The binder, an antibody Fv, covers several strands of a YlbG family protein from the Terrabacteria group, along with one face of a helix and a loop near the end of the chain. This surface mixes aromatic and aliphatic side chains with scattered charges. All structures here are models, and each verdict on whether binding rises, falls or holds comes from computation rather than experiment.

Target sequence: MEIARKLLIVYYNNPNCLKKVASFGNLIYHSTKLRYAYIYVDEKNHKQIMESIKKINGVIKVEVSLNDLSDLRFNI

Starting antibody: VH: QVQLLESGAELARPGASVKLSCKASGYTFTIYNMQWVRQRPGQGLEWIGAINPGKGRTRYSQKFKGKATLTADTSSSTASMQLSSLASEDSAVYYCARLTVRTNYWGQGTSVTVSS VL: DIQMTQSPSSLSASLGGKVTITCKANQDIRDDVAWYQHKPGKGPRLLIYYADSLLSGISSRFSGSGSGRDYSFSISNLEPEDAATYYCLQYLSLSLTFGGGTKLEIK

A model of the two together, with the target as the first chain:
């Protein structure tokens, strides 16, 4: 069974938020230097999840990727 | 503020190759995909492909496989597209674009003219 | 690649009128549809995302609807600046697809 997903781009100013951010989905990457993270979330709930992530202390901005070229699962 | 500055117009002969560039500024280049889109005279927009500059991954429209090659240079924040084996049907305006579901930033377009 | 069939290819309409443009996908695309406006000499401009969500700052005269494979875009109370070519874009797949475009003339 394949679950449809959306990739969110999460900007943050405090890495302490990353554990809470990761609780919403599958955090596949983060950059400590550039202060952003990629997280996969379920497609059906992604709008609600995005609003919840925006409210986490330390999160600056959340965006949705148009076409996901960052999916590491395809790299075997 | 996000800005995409494309290279200048190109004149080429059939069979030649050209390399178009798109210099990004105002954001962290490696985070977002860069899209490439063309418009032939009197025709609609055609998606060519995209590159993730941070991961180096590419995706191409079936039509443009073997025609277009996408690269990115993170040190100069520049995405490039090489068009090979040019033919008259490749004469078009070529755009780079940084697109998400809710945002869109487009270069000014680069004209490529292929003539004998 | 997912196919997007956009119609009509062109149309002409009067100021103050309403037009509707359609796109049909060859498979269910789950509302992953955007609508773009493109004027000569300018880059395309995003109007609608998620099939029916109006981008912030875009006039409410623009609207979108549809589901599954069938999507529509409408402009009400037409103004002279609405003369442009309009495109649907599917983004369900990693390979994006524009519709063929609809050239709108205002007479």
């Amino acid at each position: 069974m394949e679950i449809a997903r959306k990739l969110l781009i999460v900007y943050y100013n405090n890495p302490n938020c990353l554990k809470k951010v990761a609780s919403f989905g599958n955090l596949i990457y983060h950059s400590t230097k550039l202060r952003y993270a990629y997280i996969y979330v379920d497609e059906k709930n992604h709008k609600q999840i995005m609003e919840s992530i925006k409210k986490i202390n330390g999160v600056i901005k959340v965006e949705v990727s148009l076409n996901d070229l960052s999916d590491l699962r395809f790299n075997i | 503020q996000v800005q995409l500055l494309e290279s200048g117009a190109e004149l080429a002969r059939p069979g030649a190759s050209v390399k178009l560039s798109c210099k990004a500024s105002g954001y962290t280049f490696t985070i977002y995909n860069m899209q490439w889109v063309r418009q032939r005279p009197g025709q609609g927009l055609e998606w060519i492909g995209a590159i993730n500059p941070g991961k180096g991954r590419t995706r191409y429209s079936q039509k443009f496989k073997g025609k277009a090659t996408l690269t990115a240079d993170t040190s100069s924040s520049t995405a490039s597209m090489q068009l090979s084996s040019l033919a008259s049907e490749d004469s078009a305006v070529y755009y780079c674009a940084r697109l998400t579901v809710r945002t869109n930033y487009w270069g000014q377009g680069t004209s490529v003219t292929v003539s004998s | 690649d997912i196919q997007m069939t956009q119609s009509p290819s062109s149309l002409s309409a009067s100021l103050g009128g309403k037009v509707t443009i359609t796109c049909k996908a060859n498979q269910d695309i789950r509302d992953d549809v955007a609508w773009y406006q493109h004027k000569p000499g300018k880059g395309p401009r995003l109007l609608i995302y998620y099939a029916d969500s109006l981008l912030s700052g875009i006039s409410s005269r623009f609207s979108g609807s549809g589901s599954g494979r069938d999507y529509s875009f409408s402009i009400s109370n037409l103004e002279p600046e609405d003369a442009a070519t309009y495109y649907c874009l599917q983004y369900l797949s990693l390979s994006l697809t524009f519709g063929g475009g609809t050239k709108l003339e205002i007479k």

Binder residues are marked HC (heavy chain) or LC (light chain) and numbered sequentially along each chain; unmarked residues are the target's. Each mutant is made from the baseline, the best design so far.

HC G54 has no steady target contact, while HC R57 lies against L69, D71 and L72 and hydrogen-bonds to the D71 backbone. What does HC G54->K/R57->K do?

Prediction: The mutant scores far above the start and becomes the baseline. HC K57 forms a salt bridge with D71, HC K54 grazes Y29 and Y36, and HC T100 gains a hydrogen bond to E63. The charge pair may help, but neither replacement can be credited alone.

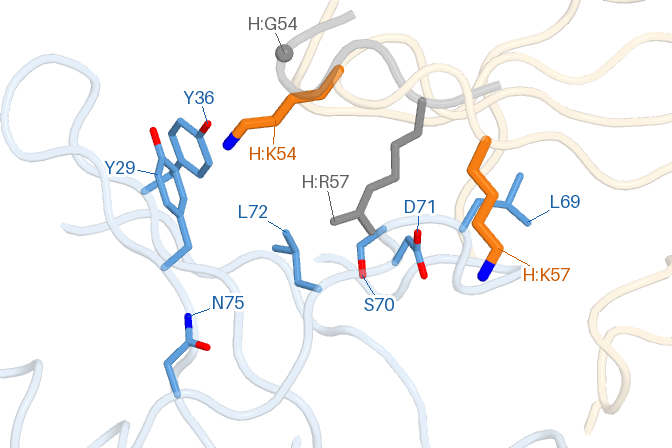
HC G54->K/R57->K near Y29, Y36, L69 and D71, with old side chains gray, new ones orange and target residues blue. Dashes in these pictures mark polar contacts in a single prediction; only those that persist from model to model count as bonds in the text.

HC R102, in CDR-H3, hydrogen-bonds to the V62 backbone and sits near the like charge of the target's K54. How does HC R102->H fare?

Prediction: Predicted affinity is higher, and the replacement is kept. Histidine rests on M50 and V64. A compact, mostly neutral ring probably suits this hydrophobic patch while easing repulsion.

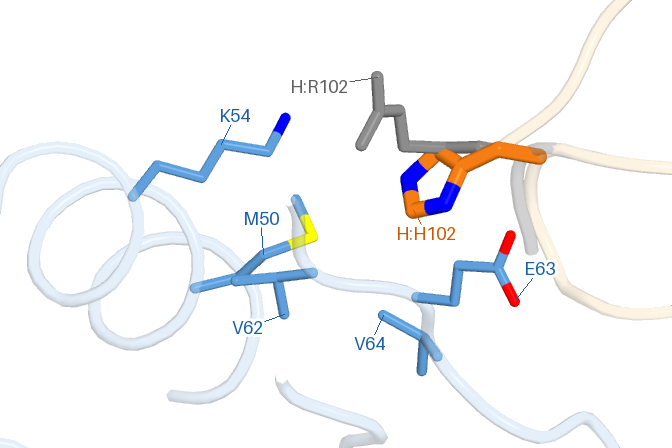
HC R102->H with the target's M50, K54, V62 and V64.

LC D32 forms a salt bridge with K6 but lies near the acidic E43. LC L94 touches N67 and D68, its backbone bonding to N67. What follows from LC D32->Y/L94->S?

Prediction: The pair is computed to be strongly unfavorable. Tyrosine contacts K6, E43 and H46, and serine bonds to the D68 backbone. However, the salt bridge disappears, and LC Y50 loses its hold on H46 and K47. These losses may outweigh the gains, though the replacements are not separated.

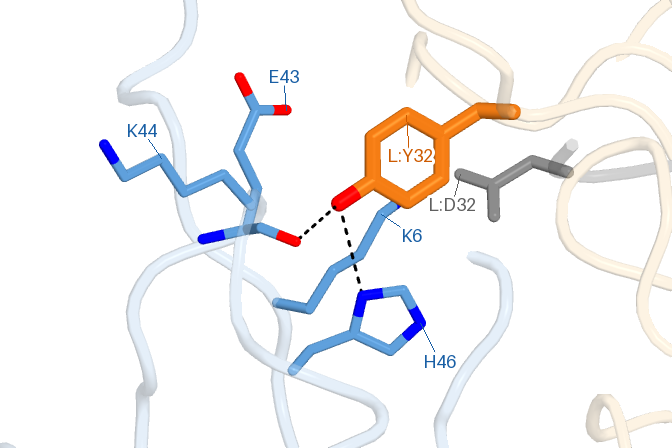
LC D32->Y beside K6, E43 and H46.

LC D31 only brushes K47. What happens with LC D31->Y?

Prediction: This mutant scores below the baseline. Tyrosine finds no steady partner. A weak attraction to K47 may be lost, but the contacts offer little explanation.

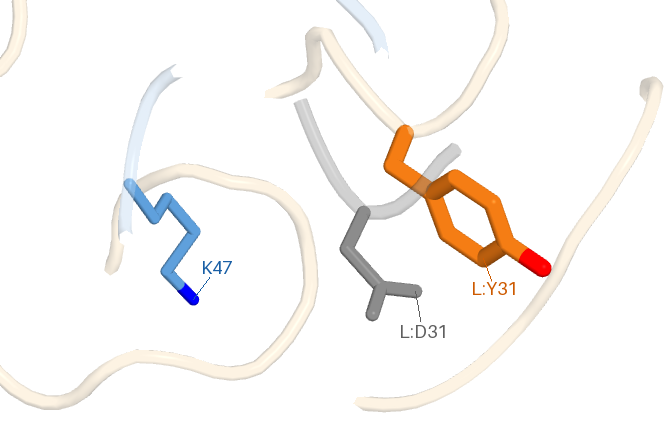
LC D31->Y near K47.

In the current baseline's model, HC K57 simply lies against L69. What is the effect of HC K57->N?

Prediction: The replacement is predicted to be harmless but no improvement, so lysine stays. Asparagine still touches L69 and bonds to its backbone, suggesting that positive charge is not essential here.

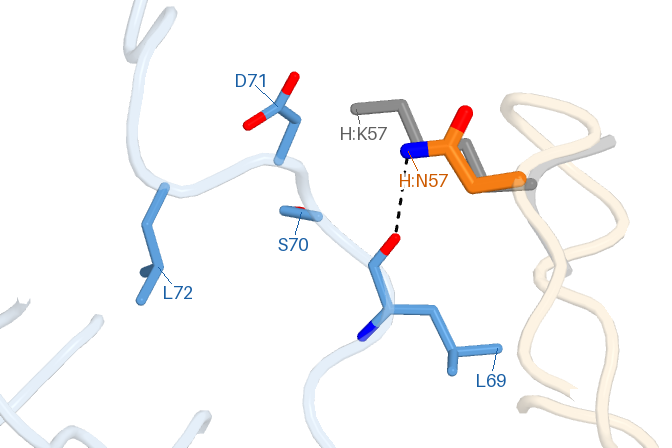
HC K57->N beside L69 and D71.

HC Q35 hydrogen-bonds to N67. How does the shorter amide of HC Q35->N compare?

Prediction: Shortening it is predicted to diminish binding. The bond to N67 survives, so the contacts leave the drop unexplained; glutamine may reach with better geometry.

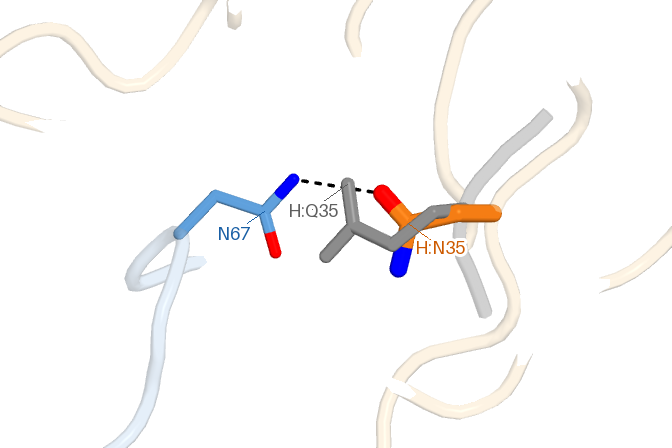
HC Q35->N facing N67.

HC N33 bonds to both the side chain and backbone of N67 and touches L69, while HC T103 skims E63. What comes of HC N33->K/T103->H?

Prediction: The mutant scores far below the baseline, and no reliable complex can be modelled. A long lysine seems unlikely to reproduce the amide's close bonds, although the histidine could also be responsible.

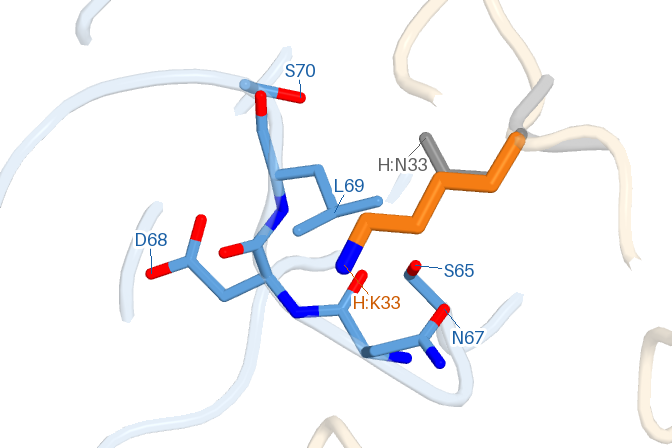
HC N33->K, overlaid on the earlier design's pose, near S65, N67 and L69.

HC Y32 rests on I9 and E63 and hydrogen-bonds to Y11 and E63. What if HC Y32->F removes its hydroxyl?

Prediction: Predicted affinity is lower. The ring contacts all three residues but makes neither hydrogen bond, so the hydroxyl appears to matter at this partly polar site.

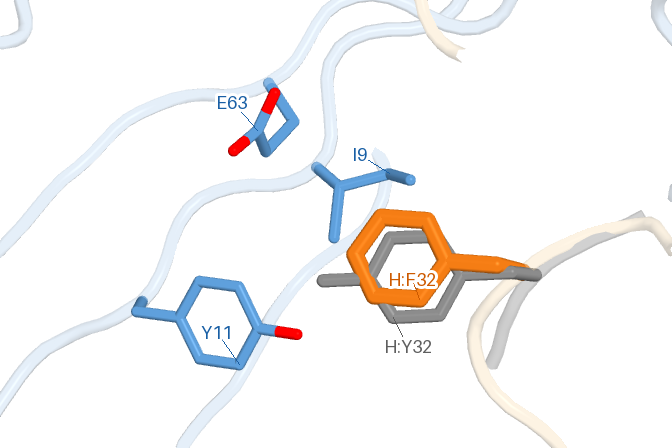
HC Y32->F among I9, Y11 and E63.

LC Y50 lies on the target helix at H46 and K47, hydrogen-bonding to H46. What does LC Y50->G do?

Prediction: It is predicted to be very harmful, and the binder's placement becomes uncertain. Glycine removes both ring and hydroxyl, probably costing an anchor on the helix, and may loosen the loop.

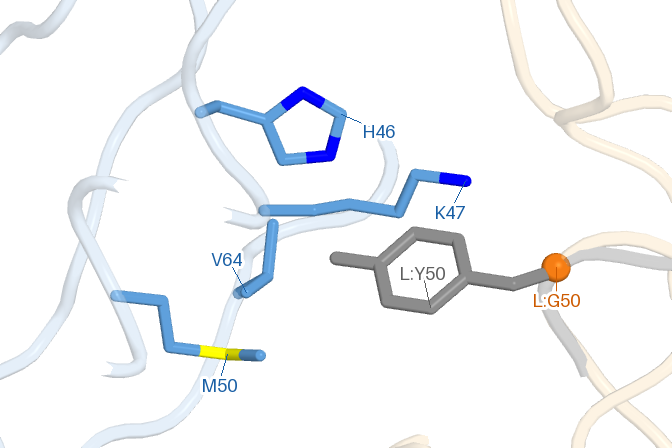
LC Y50->G, overlaid on the earlier design's pose, opposite H46 and K47.

HC K55 has no steady partner, and HC K57 touches L69. How does HC K55->A/K57->E compare?

Prediction: The combination is computed to be unfavorable. Alanine makes no lasting contact, while glutamate lies against the acidic D71. Repulsion is a plausible cause, since neutral asparagine is tolerated there, but the alanine's share is unknown.

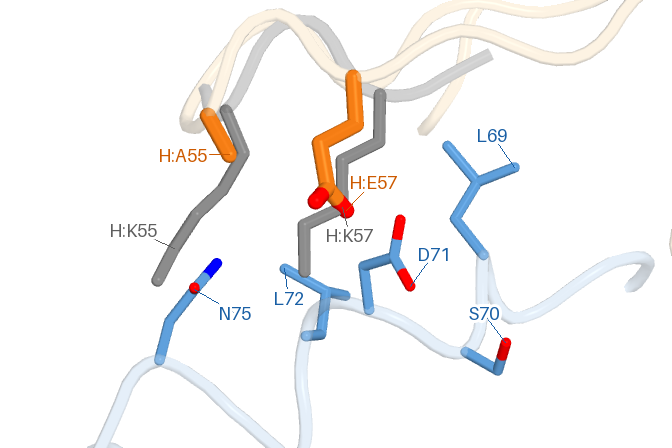
HC K55->A/K57->E near L69 and D71.

HC H102 sits on M50 and V64, and LC S95 has no steady target contact. What results from HC H102->R/LC S95->T?

Prediction: Predicted affinity is much lower. Arginine gives up that packing and again approaches the target's K54, while threonine finds no partner. The earlier isolated swap at HC 102 implicates arginine, though threonine may add to the loss.

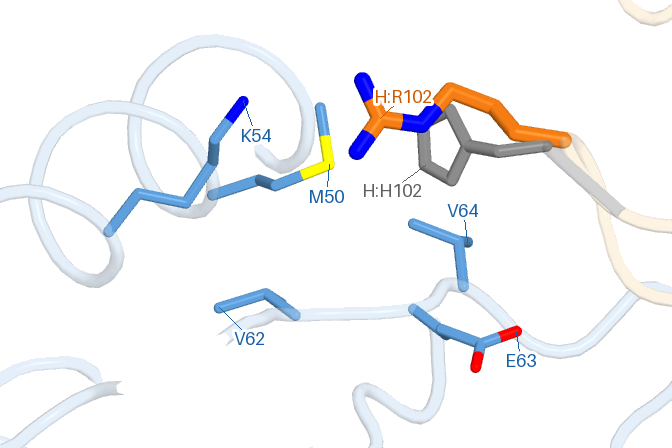
HC H102->R near the target's M50, K54 and V64.

LC R30 forms a salt bridge with E43. What does LC R30->L change?

Prediction: The mutant scores about level with the baseline, and arginine stays. Leucine leans on E43 instead, so this salt bridge seems replaceable by packing.

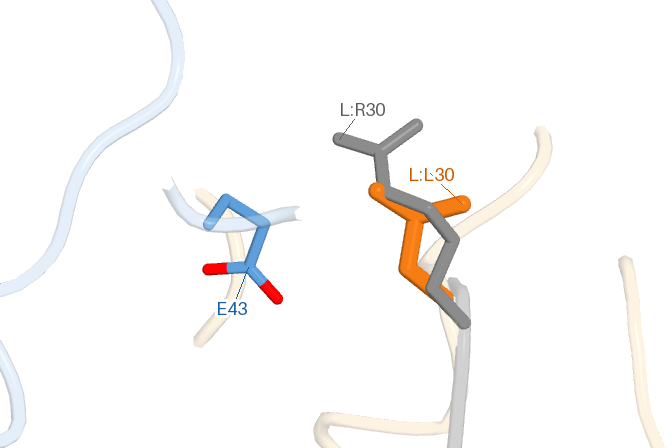
LC R30->L beside E43.

LC L94 touches N67 and D68, with a backbone hydrogen bond to N67. What is the result of LC L94->N?

Prediction: It is predicted to boost binding and joins the baseline. Asparagine keeps those contacts, reaches I3 and bonds to the D68 backbone. An amide likely suits this polar loop better than leucine. Serine made the same bonds earlier, hinting that LC D32->Y hurt that pair.

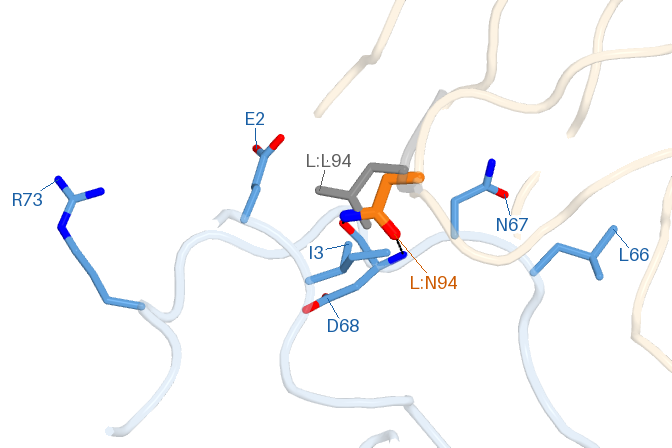
LC L94->N among I3, N67 and D68.

HC T100 lies against E63 and hydrogen-bonds to it. How does HC T100->S perform?

Prediction: The mutant scores below the baseline. Serine only skims E63, V64 and L66, and the bond is gone. Threonine's methyl group may hold the hydroxyl in position.

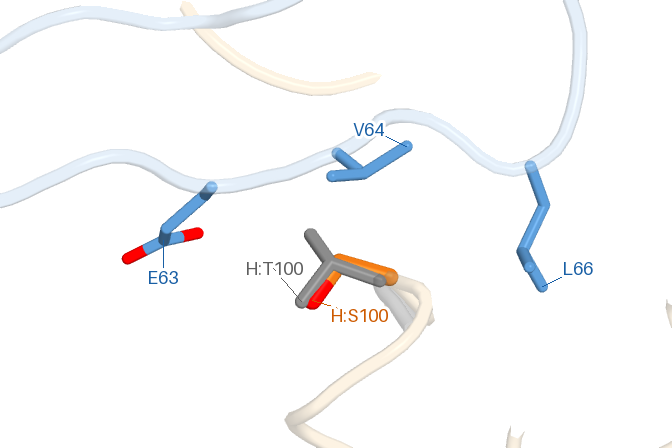
HC T100->S near E63, V64 and L66.

HC I31 nestles against I9 and Y36, its backbone bonding to Y38. What happens with the isomer, HC I31->L?

Prediction: It is predicted to diminish binding sharply. Leucine keeps the backbone bond and Y36 contact but trades I9 for Y11 and Y38. Branching may govern the fit, though this shift only partly explains so large a drop.

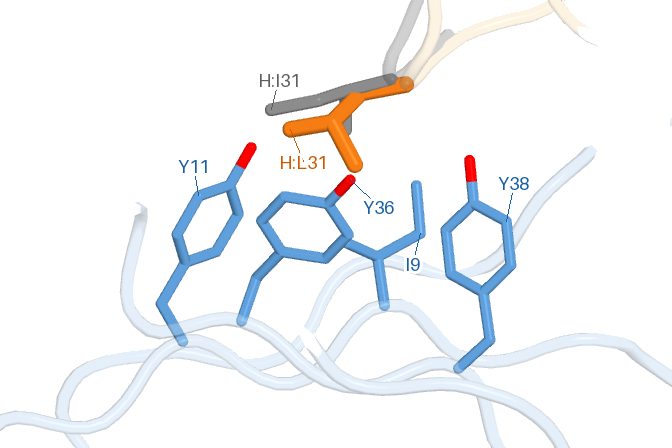
HC I31->L among I9, Y11, Y36 and Y38.

LC Y50 still contacts H46 and K47, bonding to H46. What about LC Y50->S, a hydroxyl without the ring?

Prediction: Serine is computed to be unfavorable. It scarcely reaches K47 and misses H46, and HC T100 loses its bond to E63. Together with the glycine result, this suggests that tyrosine's size and reach matter.

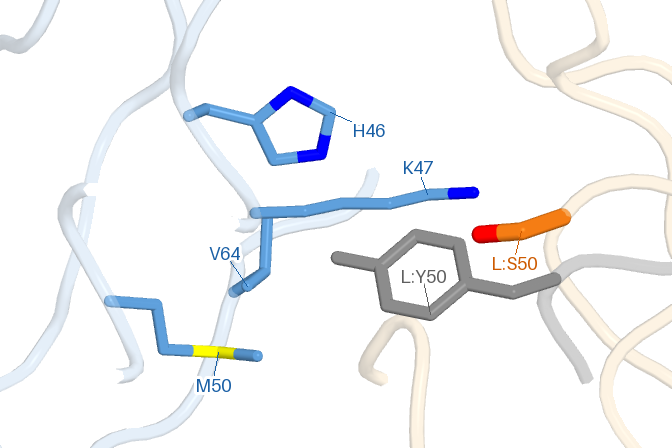
LC Y50->S opposite H46 and K47.

The best design carries HC G54->K/R57->K/R102->H and LC L94->N. It scores far above the start, with a confidently modelled interface.

Final sequence: VH: QVQLLESGAELARPGASVKLSCKASGYTFTIYNMQWVRQRPGQGLEWIGAINPKKGKTRYSQKFKGKATLTADTSSSTASMQLSSLASEDSAVYYCARLTVHTNYWGQGTSVTVSS VL: DIQMTQSPSSLSASLGGKVTITCKANQDIRDDVAWYQHKPGKGPRLLIYYADSLLSGISSRFSGSGSGRDYSFSISNLEPEDAATYYCLQYLSNSLTFGGGTKLEIK

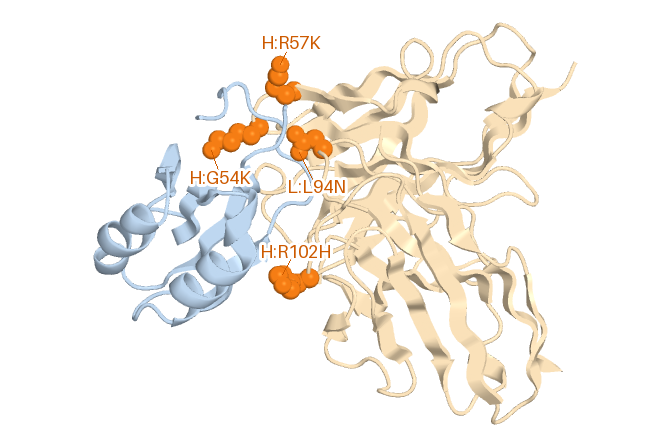
The final complex, with the target pale blue, the binder pale orange and side chains changed from the start as orange spheres.

Against the target's strands, the predictions favor isoleucine at HC 31 for I9 and Y36, and well-placed hydroxyls from HC Y32 and HC T100 for E63. On the helix side, they favor a large aromatic at LC 50 for H46 and K47, and histidine at HC 102 for M50 and V64. The loop around N67 appears to want amides, supplied by HC N33, HC Q35 and LC N94. LC D32, paired with K6, seems worth keeping, as do the jointly introduced lysines at HC 54 and HC 57, although HC 57 and LC 30 each tolerate a neutral substitute.

The predictions argue against positive charge near the target's K54, probably against negative charge near D71, and against tyrosine at LC 31. They also discourage shrinking or reshaping side chains that already fit, even by a single methyl or hydroxyl.